Substitutions in a minibinder against 4-carboxymuconolactone decarboxylase

The target, a Streptomyces 4-carboxymuconolactone decarboxylase: MSTHPTTEPGSAPDRAGPGDHAGPAAGTGRSDRGSDQGSDWSADWSALTRDIVFDRIWSRPGLTTRERRLVTVALLAASGEEPAARFHLRAGLDEGIDADDFYELVAHTAVYAGWATGGRGIGWLRSVVAGSEVDR

The starting minibinder, 90 residues long: NPSFYEILQMPPEEKKEALHKYVEEAAKRGKPAQEMDYALSMFNDAMKNKEMEELYNKYRKYIRKGDKEKAIKALDKMIKIIEKYLKEQQ

Folding the sequences together gives this model.
Amino acid sequence: MSTHPTTEPGSAPDRAGPGDHAGPAAGTGRSDRGSDQGSDWSADWSALTRDIVFDRIWSRPGLTTRERRLVTVALLAASGEEPAARFHLRAGLDEGIDADDFYELVAHTAVYAGWATGGRGIGWLRSVVAGSEVDR
Amino acid sequence: NPSFYEILQMPPEEKKEALHKYVEEAAKRGKPAQEMDYALSMFNDAMKNKEMEELYNKYRKYIRKGDKEKAIKALDKMIKIIEKYLKEQQ
């Protein structure tokens, strides 16, 4: 039985970000006191995310926003990246992508990435739909 | 415009002004700023906090409706919750 190393050391929070996770890291403190760089790392990562991912790649004309949501959800489901996948599912639903279209996407992804992977993706979709706005 | 984590590092009055500017622009478009929304989504998922989740749902709704005052109220509460969470990580 082999597993991937699960040492994703979190880190510093504030300016001092989480030692190694950009978002809401599970506080695996890595607050090496002398390394305010941890805060700076989170700010740097978020700025790169704004500048490269959303302002530059997602703004390119070759794919529509819908197409980008679908490709992105498929890739994140295949790689098991649940928090990021949930964001794109939620954003896509808010933008008018039908939950049924996401179901078809995840089912299709499961054919090529593994059926259990698809099962998890269906669960994420169901959870986002249930947790979304007041008039679901 | 600054990124979400850059804003979190600002002094209180500057942070509030930057966040409210983001909300005003987002409400005009009826769409959240993507990087800030991504960061809020990440915090929401990590925290497993029902109050945070309800506020995040309201925030997204009010942005889409263009109700900047209610979106600002929801965001301000979320920021307080996030700041408390970050302190507890230390």

The site is mostly helical, taking in target residues from S39 to W58, R69, the stretch from P83 to D94, and the region around G131. The binder meets it with its N-terminus and helices 1, 3 and 4. All structures and outcomes here are computed predictions, and none is measured. Each round makes substitutions in the baseline, the best binder design so far.

1. Q: In helix 3, binder E35 rests against target T49, R50 and F54, and binder F43 against target P24. What follows from E to S at position 35 and F to M at position 43? A: Predicted binding is much weaker, and the binder has no reliable placement. Serine may be too short to replace glutamate, though either substitution could be responsible.

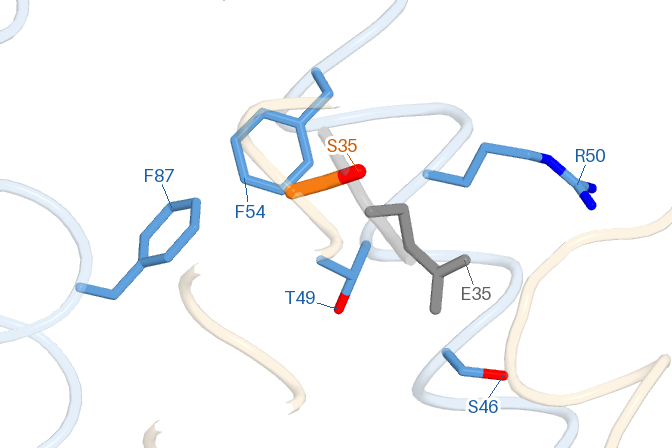
E to S at position 35, overlaid on the baseline pose near target T49, R50 and F54, with the old side chain gray, the new one orange and target residues blue. Each close-up shows one of several predicted models, with close polar atoms joined by dashes; the discussion ignores those that don't recur across predictions.

2. Q: Binder Y38 contacts target F54, A84 and F87, binder M42 contacts target P83, and the binder's terminal Q90 has no steady partner. What about Y to F at position 38, M to S at position 42 and Q to N at position 90? A: The modelled interface deteriorates sharply, leaving the pose uncertain. Trimming two packing side chains of helix 3 is a plausible cause.

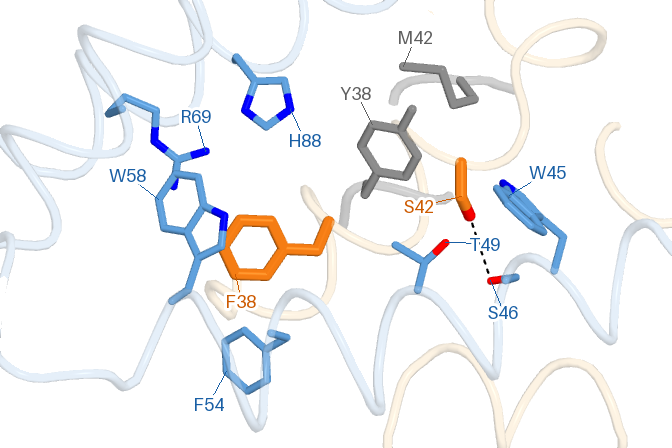
Y to F at position 38 and M to S at position 42, with target T49, F54 and W58.

3. Q: In helix 1, Y5 hydrogen-bonds to the backbone of target A22 and G23 and lies against target S42, A43 and S46. In helix 4, Y56 leans on target R90. How do Y to V at position 5 and Y to E at position 56 fare? A: They are expected to reduce affinity greatly. No dependable pose emerges, and the cost cannot be assigned to either tyrosine alone.

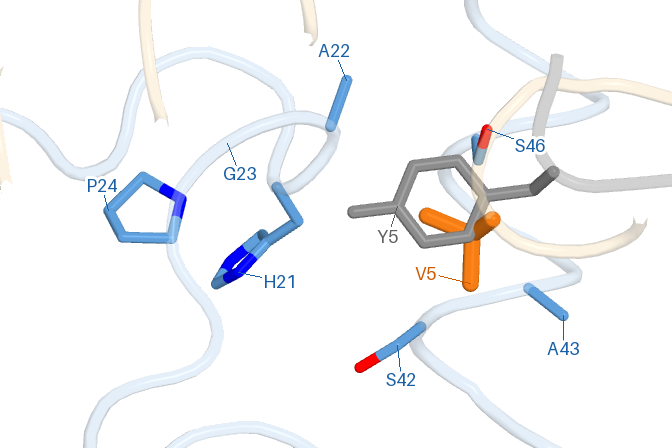
Y to V at position 5, with target A22, G23, S42, A43 and S46.

4. Q: Q9 in helix 1 only grazes target D40 and A43. What does Q to N at position 9 do? A: The modelled interaction gets much weaker, with no settled placement. The sparse original contacts do not explain so large an effect.

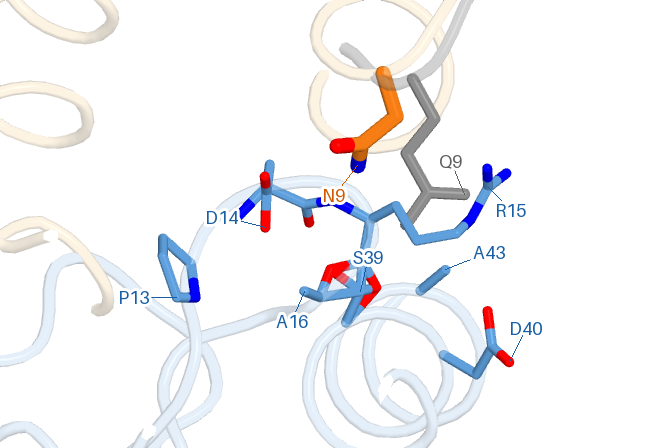
Q to N at position 9, overlaid on the baseline pose near target S39, D40 and A43.

5. Q: Binder Q9 lies near target D40, while R64 in helix 4 forms a salt bridge with target D94. What comes of Q to D at position 9 and R to H at position 64? A: Predicted binding is far weaker and the pose is unresolved. Aspartate may repel target D40, and the shorter, mostly neutral histidine probably cannot keep the bridge.

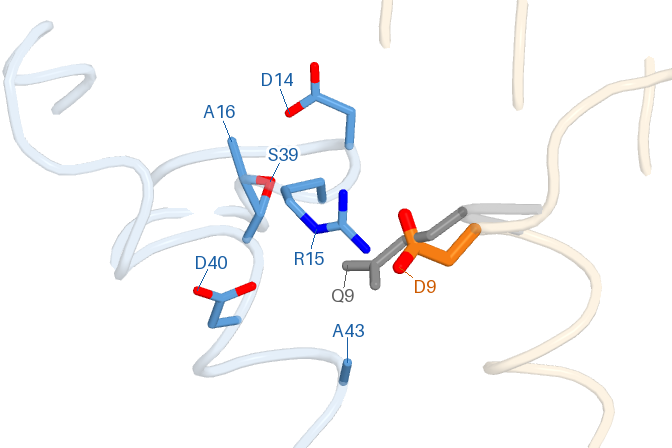
Q to D at position 9, overlaid on the baseline pose near target D40 and A43.

6. Q: Binder N44 brushes target R90, binder R64 pairs with target D94, and L86 in helix 5 has no steady target contact. What happens with N to S at position 44, R to M at position 64 and L to G at position 86? A: The modelled interface deteriorates severely, and no trustworthy pose remains. Methionine cannot form a salt bridge and glycine tends to destabilize helices, so either might contribute.

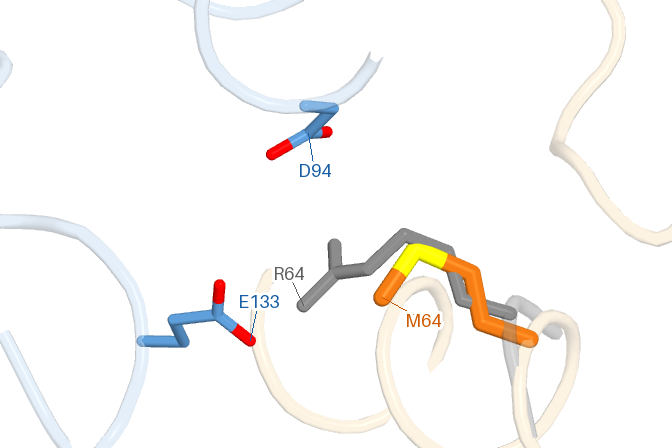
R to M at position 64, overlaid on the baseline pose near target D94 and E133.

7. Q: The backbone of binder N1 bonds to target R50, binder F4 skims target S46, and binder E35 meets target T49, R50 and F54. How do N to L at position 1, F to Y at position 4 and E to D at position 35 fare? A: Predicted binding is weaker. Binder L1 keeps the bond and Y4 settles against target S46, but binder D35 misses target T49, and binder N57 loses its hydrogen bond to target G131 as the pose shifts. The shorter acid may lack the necessary reach.

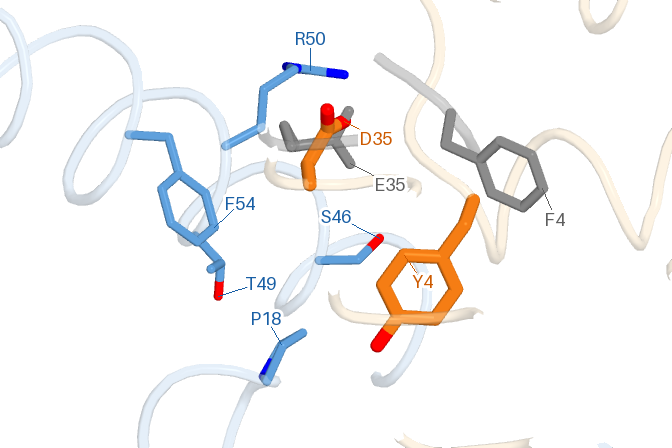
E to D at position 35 and F to Y at position 4, with target S46, T49, R50 and F54.

8. Q: Binder Y38 sits against target F54, A84 and F87. What does Y to F at position 38 do alone? A: It is expected to reduce affinity. The ring keeps the same neighbors, but the pose moves, and binder N57 trades its bond to target G131 for contact with D135. The hydroxyl seems to matter, although the contacts do not show why.

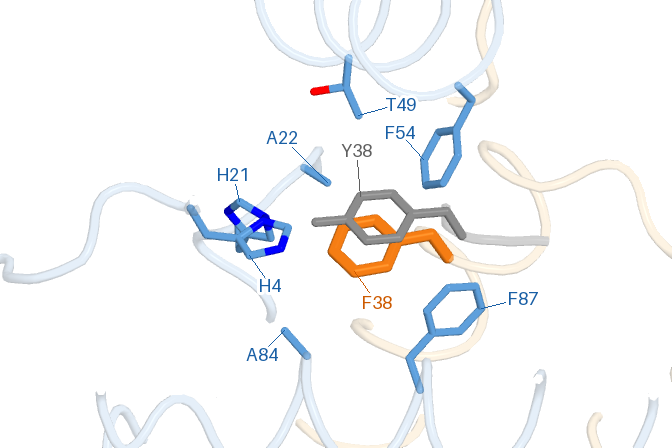
Y to F at position 38, with target F54, A84 and F87.

9. Q: In the binder's opening loop, S3 hydrogen-bonds to target S46 and touches A47. In helix 3, A46 touches target P24. What follows from S to A at position 3 and A to E at position 46? A: The modelled interface improves, and both substitutions enter the baseline. Binder A3 nestles against target S46, A47 and R50, while binder E46 has no steady partner. Target S46 now bonds to binder E35 and the F4 backbone, which suggests that alanine frees it for other partners, though neither substitution is tested alone.

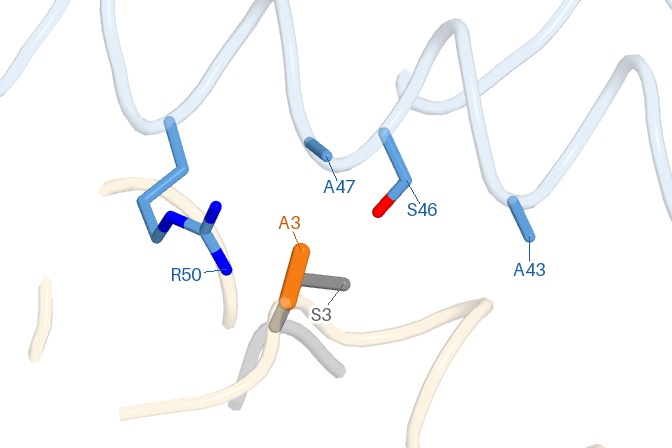
S to A at position 3, with target S46, A47 and R50.

10. Q: In helix 3, Q34 lies on target F54 and hydrogen-bonds to target R69, while binder E46 has no steady contact. What about Q to F at position 34 and E to H at position 46? A: The modelled interaction gets far weaker. Binder F34 touches both neighbors without the hydrogen bond, binder H46 grazes target H4 and R15, and binder E35 leaves target T49. Losing the polar link to R69 is a likely contributor.

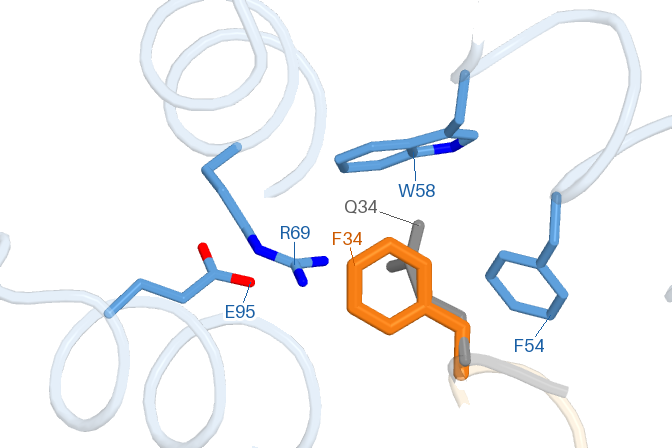
Q to F at position 34, with target F54, W58 and R69.

11. Q: Binder D37 touches target F87, binder Y38 touches target F54 and F87, and binder R60 in helix 4 lies along target R90 while pairing with D94. What comes of D to E at position 37, Y to H at position 38 and R to W at position 60? A: Predicted binding is much weaker, with no convincing placement. Poorer aromatic packing and a lost salt bridge are both possible causes.

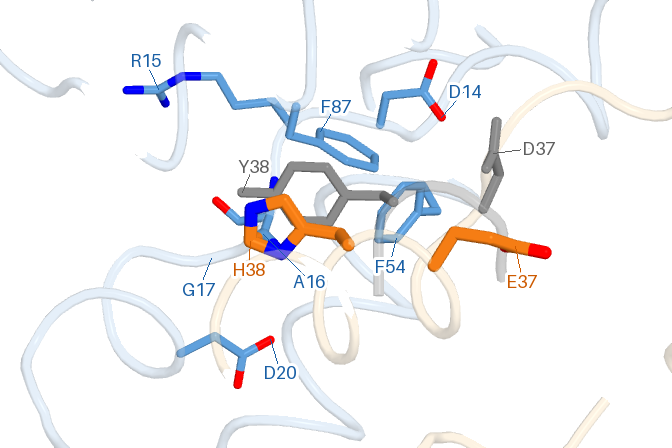
Y to H at position 38 and D to E at position 37, with target F54 and F87.

12. Q: Binder A33, in the loop before helix 3, has no steady target contact. What does A to D at position 33 do? A: It is expected to enhance affinity and joins the baseline. Target R50 now forms salt bridges with binder D33 and E35 instead of E6, touches binder Y22, and bonds to the backbone of binder P2 instead of N1. The added acid appears to gather a better set of partners around this arginine.

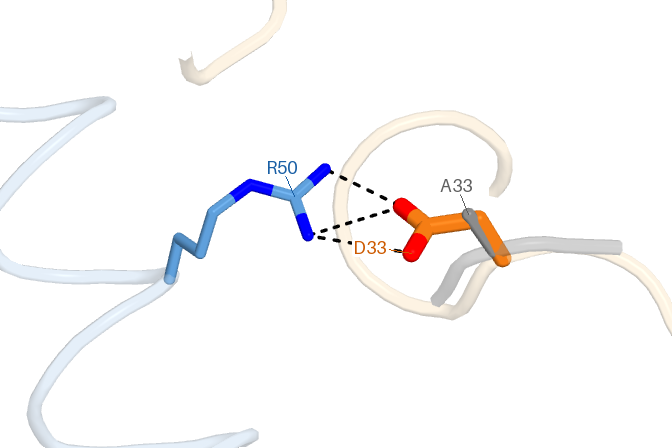
A to D at position 33, with target R50.

13. Q: Binder D37 rests on target F87. How does D to N at position 37 fare? A: The modelled interaction gets stronger, so the substitution is kept. Asparagine holds the same contact, and the shifted pose adds a hydrogen bond from the backbone of binder K58 to target D135. A neutral amide probably costs less than a charge beside an aromatic ring.

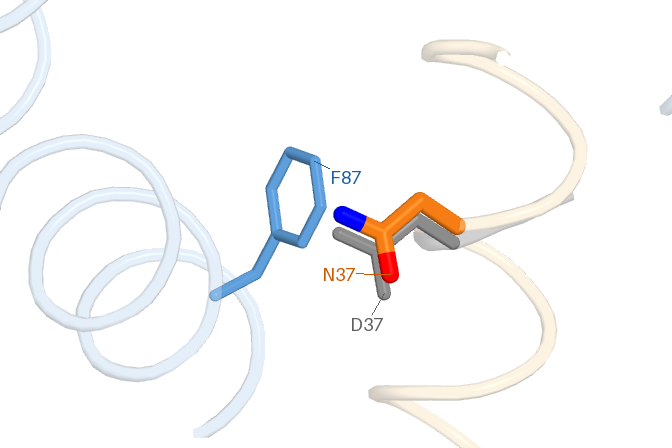
D to N at position 37, with target F87.

14. Q: Binder M42 contacts target P83 and A84, binder N44 brushes target R90, and N57 in helix 4 bonds to the backbone of target G131 and touches D135. What happens with M to I at position 42, N to T at position 44 and N to E at position 57? A: Predicted binding is stronger, and all three carry forward. Binder I42 keeps target P83, and binder T44 stays peripheral. Binder E57 bonds to the backbone of target E133, which gains a salt bridge with binder K61, while binder K58 loses its bond. The new hold on E133 may explain the gain.

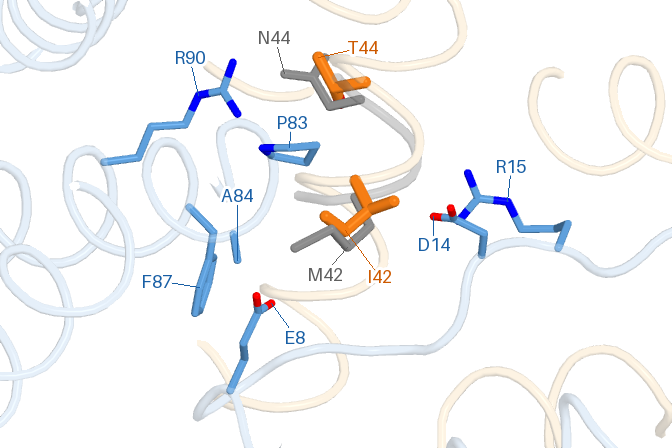
M to I at position 42 and N to T at position 44, with target P83, A84 and R90.

15. Q: Binder Y38 still lies among target F54, A84 and F87. What follows from Y to E at position 38? A: The modelled interface deteriorates badly, and the binder cannot be placed reliably. This nonpolar patch presumably suits a ring far better than a carboxylate.

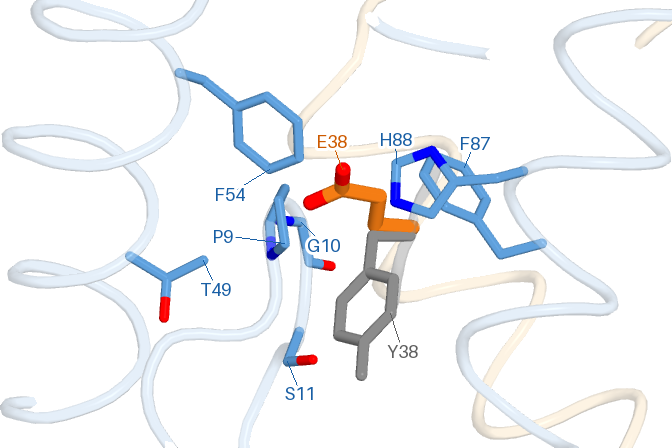
Y to E at position 38, overlaid on the baseline pose near target F54 and F87.

16. Q: Binder Y5 now lies against target S42, A43 and S46, with its backbone bonded to S46. What does Y to N at position 5 do? A: Predicted binding is essentially unchanged, and the baseline keeps tyrosine. Asparagine retains the backbone bond and adds a hydrogen bond to the backbone of target S42, perhaps offsetting lost packing on A43.

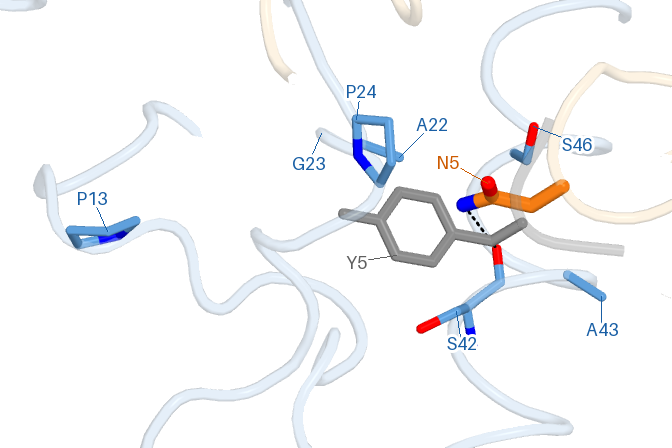
Y to N at position 5, with target S42, A43 and S46.

17. Q: Binder Q34 touches target F54 and bonds to R69, while binder E57 engages target G131 and E133. What about Q to M at position 34 and E to N at position 57? A: The pair is expected to reduce affinity. Binder M34 contacts target F54 and W58 but gives up R69. Binder N57 bonds to target G131 again, and binder K61 loses its bridge to target E133. Either polar loss could account for the decline.

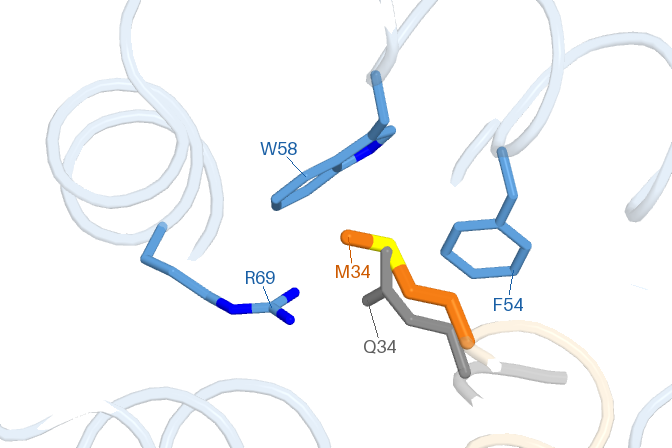
Q to M at position 34, with target F54, W58 and R69.

18. Q: Y22 in helix 2 hydrogen-bonds to target R50, and binder E35 pairs with that arginine, bonds to target S46 and touches F54. What comes of Y to E at position 22 and E to R at position 35? A: The modelled interaction gets much weaker. Binder E22 finds no steady partner, binder R35 puts positive charge beside target R50, and binder A3 loses its packing. Repulsion replacing attraction is probably part of the cause.

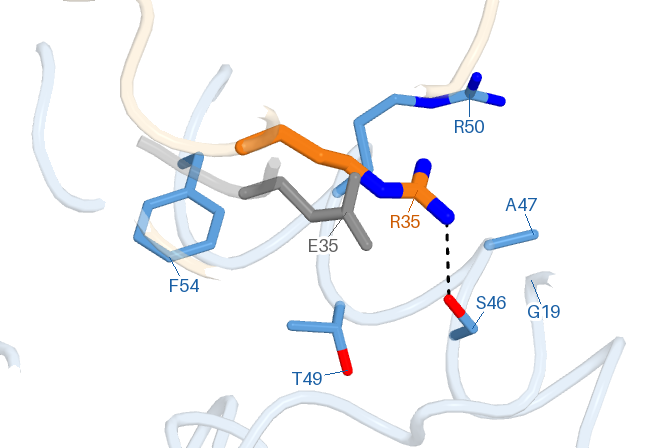
E to R at position 35, with target S46, R50 and F54.

The best design overall comes from round 14: NPAFYEILQMPPEEKKEALHKYVEEAAKRGKPDQEMNYALSIFTDEMKNKEMEELYEKYRKYIRKGDKEKAIKALDKMIKIIEKYLKEQQ

It carries S to A at position 3, A to D at 33, D to N at 37, M to I at 42, N to T at 44, A to E at 46 and N to E at 57. Its predicted binding is far stronger than the starting design's, and its interface is modelled with confidence.

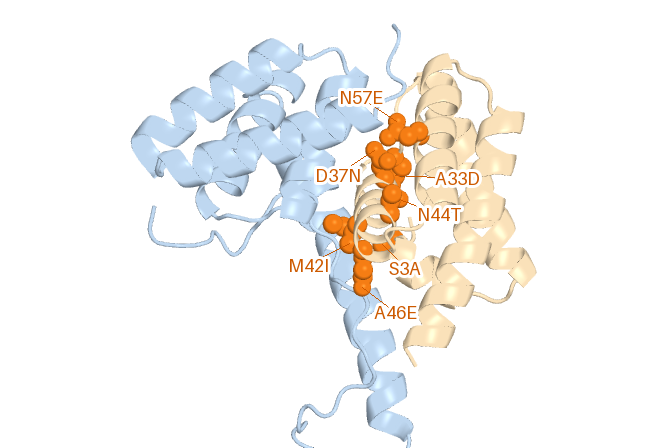
The final complex, with the target pale blue, the binder pale orange and side chains that differ from the start as orange spheres.

The predictions favor a binder that surrounds target R50 with aspartate at position 33, glutamate at 35 and tyrosine at 22, with a small alanine at 3 beside target S46. Along helix 3, they favor tyrosine at 38 against target F54 and F87, neutral asparagine at 37, and glutamine at 34 to bond with target R69. Of these, only positions 33, 37 and 38 are tested singly.

The best model also has a nonpolar residue at binder position 42 on target P83, an acid at 45 for target R86 and R90, arginines at 60 and 64 for target D94, and glutamate at 57 with lysine at 61 for target E133. Position 5 tolerates asparagine. The predictions argue against shortening binder Q9 and against replacing Y38, even with phenylalanine. With less certainty, because those substitutions come in groups, they also disfavor a shorter or positive side chain at 35, a nonpolar one at 34, and removal of the arginines facing target D94.